# Reading the interface between a minibinder and a BolA family protein

The starting design is a 73-residue minibinder that lays one strand alongside a strand of its target, a bacterial BolA family transcriptional regulator, and rests its fourth helix across the target's sheet.

Starting design: SEELEEILENGSPEEIMEAFFKLFPDDYEVYTFDAPSPEEIEALGGAEALTAFVRKIGKFMKTILRDYLKQQQ

Target: MENAQLLQSLEAVAGELAVEIRQEDLEGSSGGLYRLHGHACILVDRNLSVSERVDLMARSLARLPLDGVFMPPTVRQLLENRATPPPEASDAERP

Structure prediction before any mutation:
């Protein structure tokens, strides 16, 4: 699935979750998700590439409960992969 | 308020963060992806890494506060 199609799907997921998406000049920040008094919004830095926007959206939406939200299986797997913490790893993995 | 608008226009990142937490002590979630890695903290030194992190968080929170004020209008 191409990045443009992924982004479109991620935007649709945000809509089903009632999450607002805003593009802003964040002056060095890439953006993120906030929820405030029951209102959720993803702020996206205007200068991000399409692939960077996909990554930001996926990381943001992965923080939210996705049960019952319709999405393509590839998109659901993408979000589940970002919700799962990576296995613990360190330079001292052999102690 | 007028004090909040002053802080948003002229405040340091620290002042903006303090205003944010004073206004929203509870019932908020904020997730950003700009936090420095442990490697960056070690390479830059704690003070410089903290300064860079606070600056980015301040800009993110400034945008949240502006959106909040618009919605109150």
């Amino acid at each position: 699935m191409e990045n443009a199609q992924l982004l479109q799907s991620l935007e649709a997921v945000a809509g089903e979750l009632a999450v607002e998406i805003r593009q802003e000049d964040l002056e060095g920040s890439s953006g993120g998700l906030y929820r405030l008094h029951g209102h959720a919004c993803i702020l996206v830095d205007r200068n991000l590439s399409v692939s960077e926007r996909v990554d930001l959206m996926a990381r943001s939406l992965a923080r939210l409960p996705l049960d019952g939200v319709f999405m393509p299986p590839t998109v659901r797997q993408l979000l589940e992969n970002r919700a799962t913490p990576p296995p613990e790893a360190s330079d001292a993995e052999r102690p | 308020s007028e004090e909040l608008e002053e802080i948003l226009e002229n405040g340091s990142p620290e002042e903006i963060m303090e205003a944010f937490f004073k206004l929203f002590p509870d019932d908020y979630e904020v997730y950003t992806f700009d936090a420095p890695s442990p490697e960056e903290i070690e390479a830059l030194g704690g003070a410089e890494a903290l300064t860079a992190f606070v600056r980015k968080i301040g800009k993110f929170m400034k945008t949240i506060l502006r959106d909040y004020l618009k919605q109150q209008q």

On the binder's strand, Glu29 and Tyr31 form backbone hydrogen bonds with target Arg35 and Leu33. Binder Asp34 meets the target loop at Ser29 and Ser30, while helix 4 contributes Lys59, Phe60, Thr63, Ile64 and Asp67.

Every structure and binding verdict here is computed, not measured. Each candidate makes swaps in the parent sequence, the best binder so far, and they carry forward only where stated.

## Candidate 1

Q: Binder Tyr31 packs against target Leu33 and Arg63, while binder Ala35 has no steady contact. If the binder carried p.Tyr31Leu + p.Ala35Leu, would its predicted binding get stronger?

A: No, it is predicted to weaken sharply instead. No reliable bound arrangement emerges, so contacts cannot explain the loss, and neither swap can be singled out.

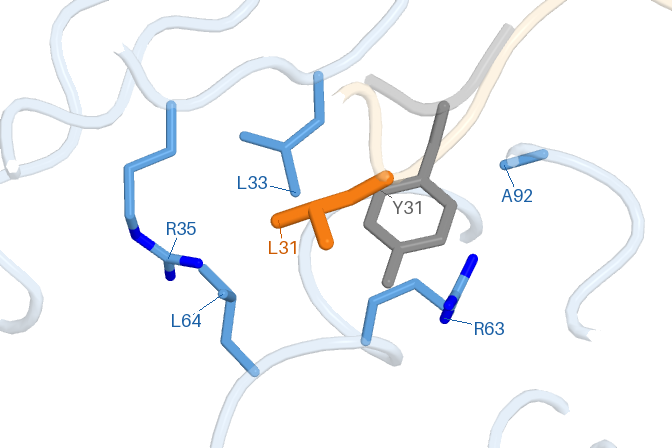
The p.Tyr31Leu site, with the old side chain gray, the new one orange, and target residues including Leu33, Arg35 and Arg63 blue. Here and below, any dashes link polar atoms that lie close in one sampled model; some don't hold up in repeat predictions, and the text doesn't count them.

## Candidate 2

Q: Binder Asp34 hydrogen-bonds to target Ser29 and the backbone of Ser30. Does p.Asp34Phe render the modelled binder less effective at binding?

A: Yes, far less effective in the prediction, with no dependable placement on the target. Phenylalanine's ring cannot accept those hydrogen bonds and probably suits this polar loop poorly.

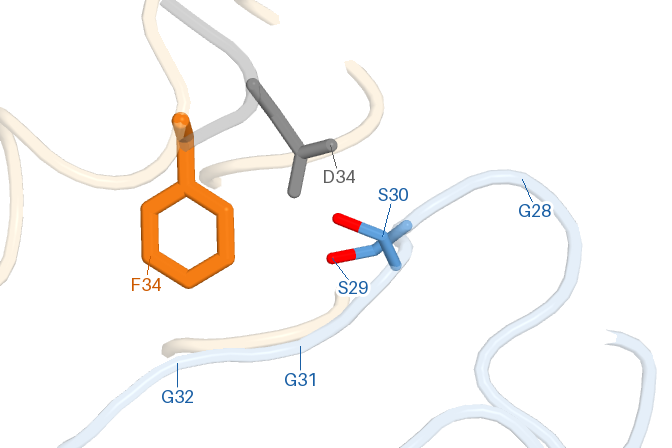
The p.Asp34Phe site beside target residues Gly28 through Gly32.

## Candidate 3

Q: Binder Tyr31 lies against target Leu33 and Arg63, and binder Thr63 against target Glu24, Leu26 and Leu43. What consequence would you predict from p.Tyr31Phe + p.Thr63Val for target engagement?

A: Probably no change in engagement. Both new residues keep the same partners. Each swap gives up a hydroxyl while roughly preserving shape, which suggests that neither hydroxyl is essential here.

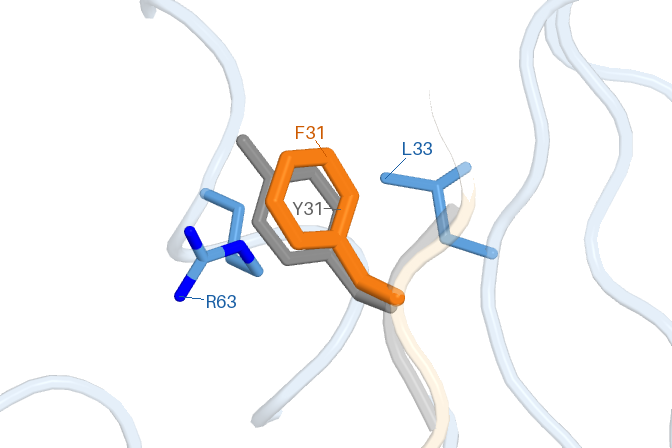
The p.Tyr31Phe site with target Leu33 and Arg63.

## Candidate 4

Q: Binder Phe60, in helix 4, covers target Gly31, Gly32 and Leu43. Would p.Phe60Pro disrupt predicted binding?

A: Yes, predicted binding is severely disrupted, and the binder's position becomes uncertain. Proline removes the ring and lacks the amide hydrogen a helix uses, so it likely harms both packing and helical structure.

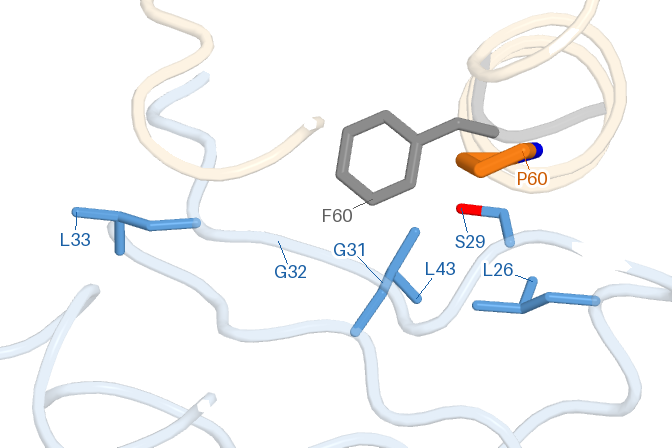
The p.Phe60Pro site with target residues including Gly31, Gly32 and Leu43.

## Candidate 5

Q: Binder Phe60 sits over that glycine pair, and Tyr68, farther along the helix, grazes target His37. Would the p.Phe60Leu + p.Tyr68Arg variant be expected to bind better or worse than the parent sequence?

A: Worse, by prediction. Binder Leu60 keeps target Gly31 and Leu43 but loses Gly32, while binder Arg68 reaches target Leu36. Glycines leave backbone exposed, which a flat ring may cover better than leucine, although either swap could be responsible.

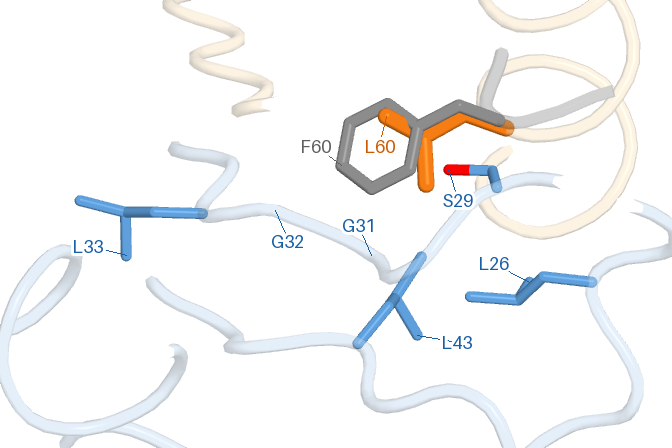
The p.Phe60Leu site with target residues including Gly31, Gly32 and Leu43.

## Candidate 6

Q: Binder Leu50 and Ile57 lie in helix 4 without steady target contacts. If the binder carried p.Leu50Arg + p.Ile57Leu, would its computed binding get stronger?

A: Yes, it is predicted to get stronger, and both swaps enter the parent sequence. Neither new residue holds onto the target, and binder Asp67 even loses its packing against target Arg22. The contacts do not explain the gain; an effect within the binder is possible.

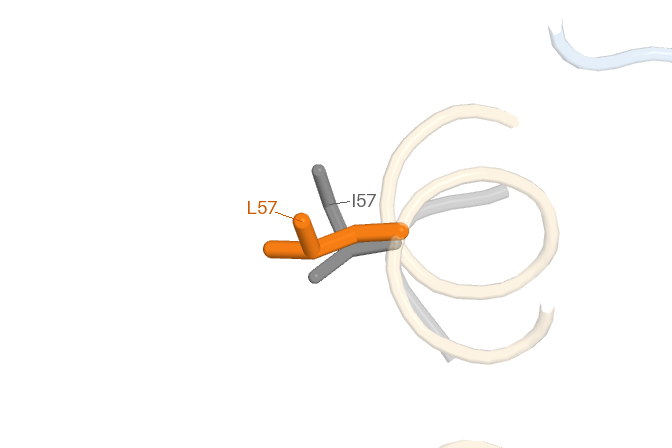
The p.Ile57Leu site, with no target residue near enough to draw.

## Candidate 7

Q: Val30, in the binder's strand, only brushes target Leu33 and Tyr34. Does p.Val30Ala render the modelled binder less effective at binding?

A: Yes, it is predicted to be less effective. Ala30 brushes the same residues plus target Glu93. Elsewhere, gains include a backbone bond from binder Asp27 to target His37, while binder Lys56 leaves target Gly28. Valine favors strand geometry more than alanine does, so the swap may loosen the pairing strand.

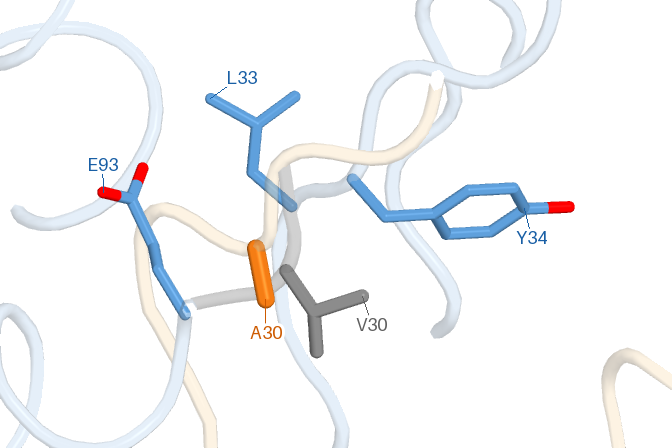
The p.Val30Ala site with target Leu33, Tyr34 and Glu93.

## Candidate 8

Q: Binder Phe21, in helix 2, has no lasting target contact, while Tyr31 pairs with target Leu33 and leans on Arg63. What would you predict p.Phe21Lys + p.Tyr31Leu does to target engagement?

A: Probably stronger engagement, and both swaps carry forward. Binder Lys21 makes no steady contact, and Leu31 keeps target Leu33 but releases Arg63. The binder shifts: its Thr32 gains hydrogen bonds to the backbone of target Leu33, while its Phe33 leaves target Gly32, Leu56 and Arg59.

Extended strand pairing may explain the gain. Candidate 1 also contains Leu31, so the accompanying residues evidently matter, and leucine alone cannot take the credit.

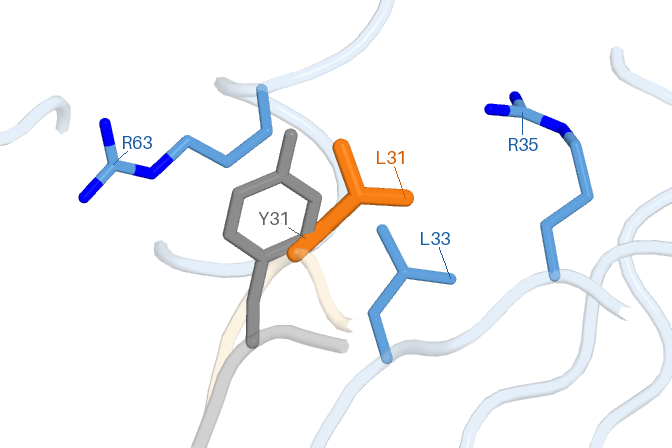
The p.Tyr31Leu site with target Leu33, Arg35 and Arg63.

## Candidate 9

Q: Binder Leu31 now meets target Leu33 through both backbone bonding and packing. Would p.Leu31Trp disrupt predicted binding?

A: Yes, predicted binding weakens. Trp31 reaches target Arg63 and the binder shifts again, restoring its old Phe33 contacts but breaking the hydrogen bonds from its Thr32 to target Leu33 and Ser60. An aromatic ring at position 31 seems to favor the earlier arrangement, with less strand pairing.

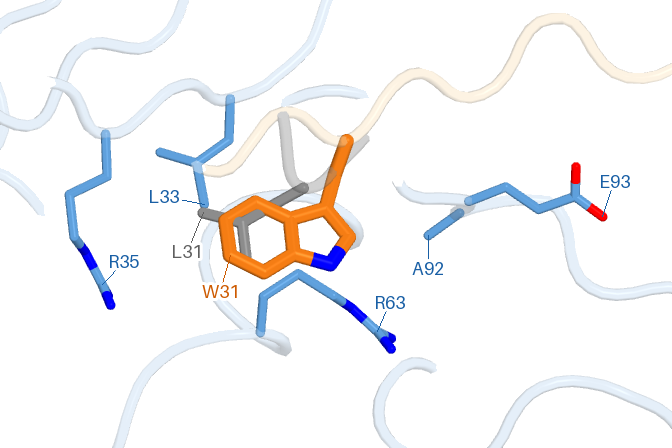
The p.Leu31Trp site with target residues including Leu33, Arg35 and Arg63.

## Candidate 10

Q: Binder Glu29 makes a backbone bond and a salt bridge with target Arg35, and neighboring Val30 skims target Leu33 and Tyr34. Would p.Glu29Gln + p.Val30Thr be expected to bind better or worse than the parent sequence?

A: Far worse, as computed, with no trustworthy complex. Neutral glutamine cannot form the salt bridge, a plausible cause, though the more polar residue at position 30 may contribute.

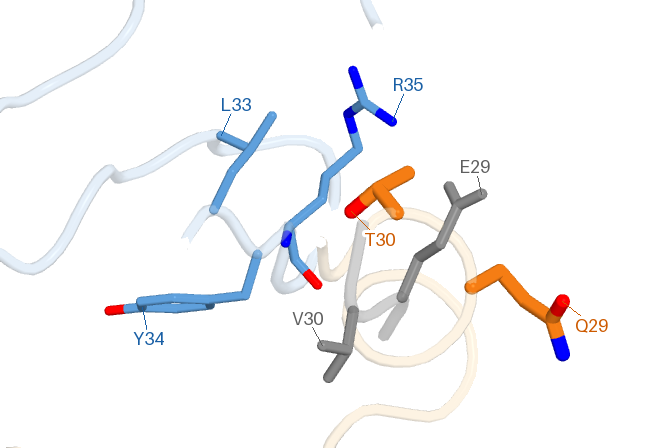
The p.Glu29Gln + p.Val30Thr variant laid onto the parent's pose, with target Leu33, Tyr34 and Arg35.

## Candidate 11

Q: Binder Thr32 hydrogen-bonds to target Leu33 and Ser60, and binder Phe60 now spans target Gly31 through Tyr34 plus Leu43. If the binder carried p.Thr32Ile + p.Phe60Asn, would its predicted binding get stronger?

A: No, it is expected to weaken greatly, and no clear docking emerges. Isoleucine lacks threonine's bonding hydroxyl, and asparagine is a small, polar substitute for a broad ring. Either loss might account for the result.

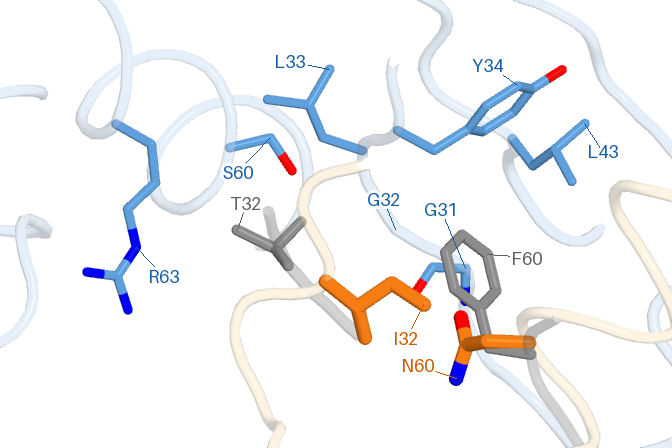
The p.Thr32Ile + p.Phe60Asn variant laid onto the parent's pose, with target residues including Leu33, Leu43 and Ser60.

## Candidate 12

Q: Binder Asp34 now hydrogen-bonds to the side chain and backbone of target Ser30, while binder Gln71 rests on target Arg22. Does p.Asp34Tyr + p.Gln71Trp render the modelled binder less effective at binding?

A: Yes, much less effective by prediction, with no settled position on the target. The echo of candidate 2 points to replacing aspartate with a ring, but the tryptophan's role is not isolated.

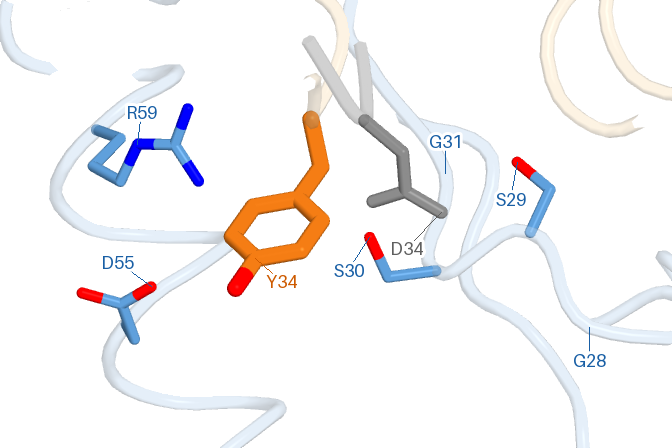
The p.Asp34Tyr site with target residues including Ser29, Ser30 and Arg59.

## Candidate 13

Q: Binder Asp34 both packs against and bonds to target Ser30. What consequence would you predict from p.Asp34Thr for target engagement?

A: Probably much weaker engagement. Thr34 still touches target Ser30 but hydrogen-bonds to target Gly31 and Arg59 instead. Binder Arg66 and Lys70 lose salt bridges to target Glu27 and Glu24, although binder Lys59 gains one to Glu27. Being small and polar appears insufficient here: aspartate's charge or bonding geometry likely matters.

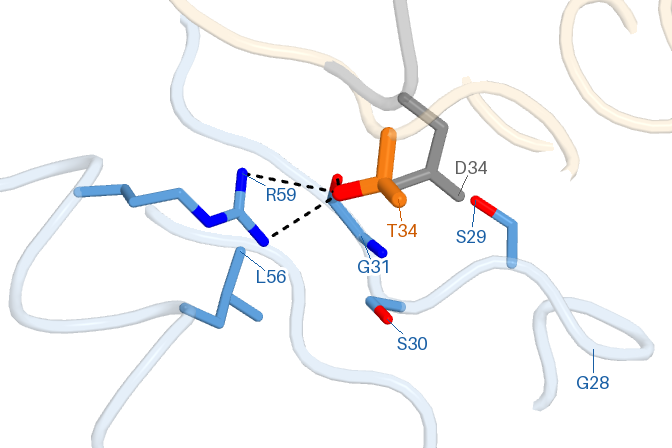
The p.Asp34Thr site with target residues including Ser30, Gly31 and Arg59.

## Candidate 14

Q: Asp27, in a binder loop, shares a backbone bond with target His37, and binder Ile64 presses on target Tyr34. Would p.Asp27Ser + p.Ile64Trp disrupt computed binding?

A: Yes, computed binding is heavily disrupted, leaving no reliable structure to inspect. Serine could in principle keep a backbone bond, so crowding by tryptophan between helix and sheet is a reasonable but unproven explanation.

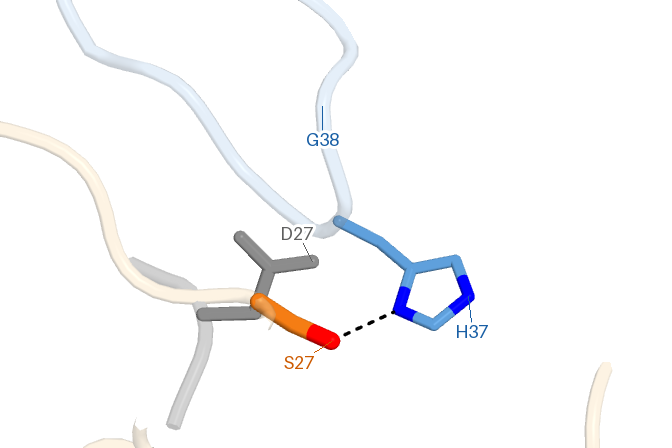
The p.Asp27Ser site with target His37 and Gly38.

## Candidate 15

Q: Binder Thr63, in helix 4, now packs only against target Leu26. Would p.Thr63Ser be expected to bind better or worse than the parent sequence?

A: Better, by prediction, and the swap is kept. Ser63 only grazes target Leu26 and Leu43, but binder Leu31, Lys59 and Tyr68 gain packing against target Tyr34, Glu27 and Leu36, respectively. Removing a methyl group may let the helix settle, an option that the threonine-sized valine of candidate 3 would not offer.

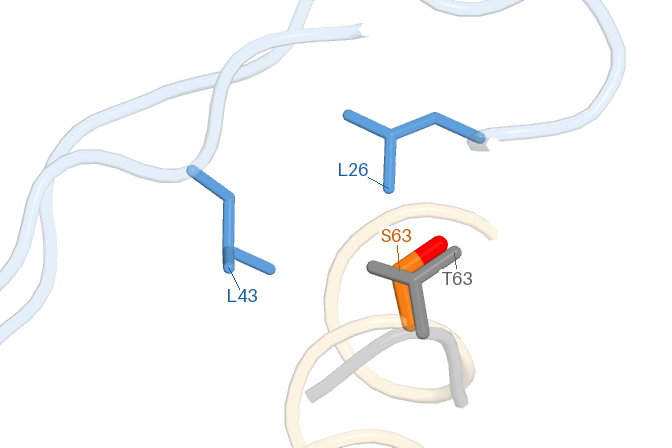
The p.Thr63Ser site with target Leu26 and Leu43.

## Candidate 16

Q: Binder Lys59 bonds to the backbone of target Glu27. Binder Asp67 forms a salt bridge with target Arg22 but lies near the like-charged target Glu24. If the binder carried p.Lys59Tyr + p.Asp67Asn, would its predicted binding get stronger?

A: No, predicted binding stays about the same, and the parent sequence stands. Tyr59 lies against target Glu27 and Gly28, while Asn67 hydrogen-bonds to target Arg22 and Tyr34. New contacts and relief of charge repulsion may offset the lost bonds.

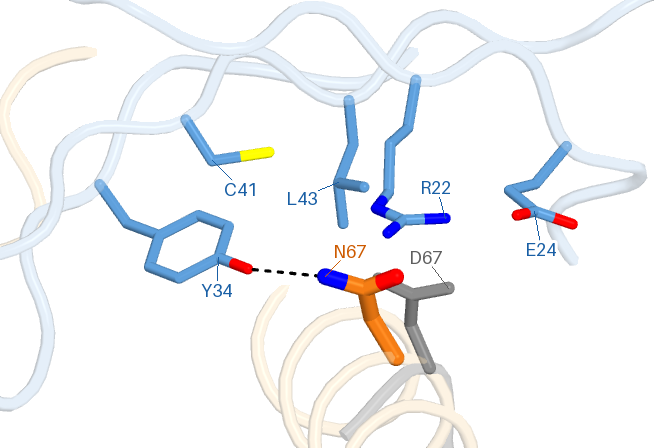
The p.Asp67Asn site with target residues including Arg22, Glu24 and Tyr34.

## Candidate 17

Q: Phe24, in a binder loop, nestles against target Leu36 and His37, and binder Lys70 forms a salt bridge with target Glu24. Does p.Phe24Asp + p.Lys70Phe render the modelled binder less effective at binding?

A: Yes, it is predicted to be far less effective. The binder shifts, and neither new residue keeps a steady contact. Losing hydrophobic packing and a charge pair probably outweighs the polar bonds gained elsewhere, though each swap's share is unknown.

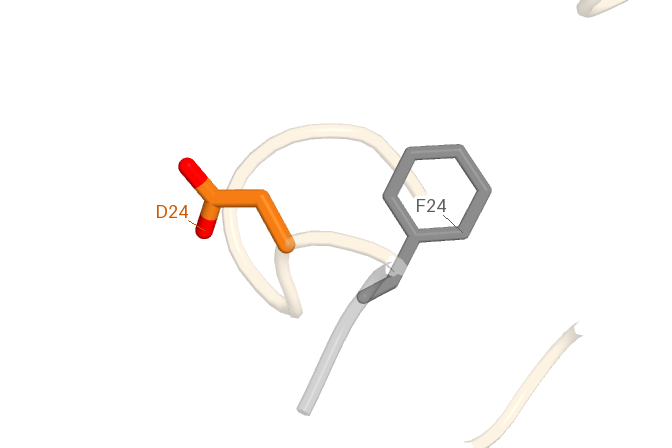
The p.Phe24Asp site, with the old binder laid onto the new pose and no target residue near enough to draw.

## The resulting design

The best design is candidate 15, carrying p.Phe21Lys + p.Tyr31Leu + p.Leu50Arg + p.Ile57Leu + p.Thr63Ser. Its predicted binding is far better than the starting design's, and its interface is modelled with confidence.

Final sequence: SEELEEILENGSPEEIMEAFKKLFPDDYEVLTFDAPSPEEIEALGGAEARTAFVRKLGKFMKSILRDYLKQQQ

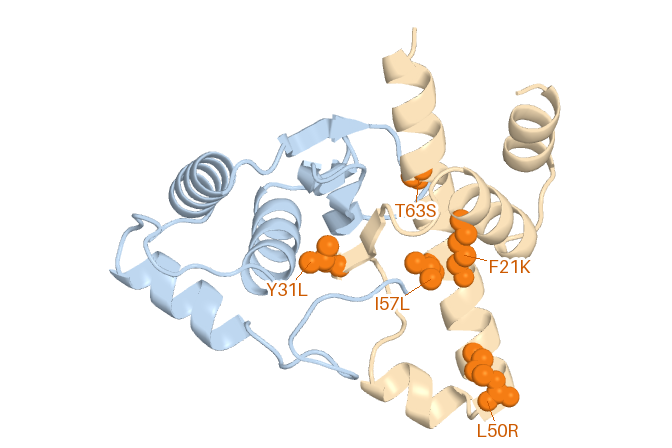
The whole final complex, with the target pale blue, the binder pale orange, and side chains that differ from the start as orange spheres.

## What this target wants from a binder

The predictions favor backbone pairing from binder positions 27 to 32 along target His37, Arg35 and Leu33. Within that stretch they favor an acid at 29 facing target Arg35, valine over alanine at 30, leucine over tryptophan at 31, and a threonine at 32 that can bond to target Ser60. Just beyond, binder Asp34 suits the target's serine loop better than any replacement tried.

On binder helix 4, the favored pattern is an aromatic ring at 60 over the target's glycine pair, a small serine at 63 and a moderate hydrophobic side chain at 64. Basic residues at 66 and 70 meet target Glu27 and Glu24, while positions 59 and 67 tolerate at least one joint substitution. Binder Phe24 adds packing against target Leu36 and His37.

The predictions disfavor replacing binder Asp34, shrinking Val30, or placing tryptophan at 31 or proline at 60. Paired swaps also caution, less conclusively, against neutralizing binder Glu29 or Lys70, enlarging Ile64, removing the Thr32 hydroxyl, or giving up the rings of Phe24 and Phe60.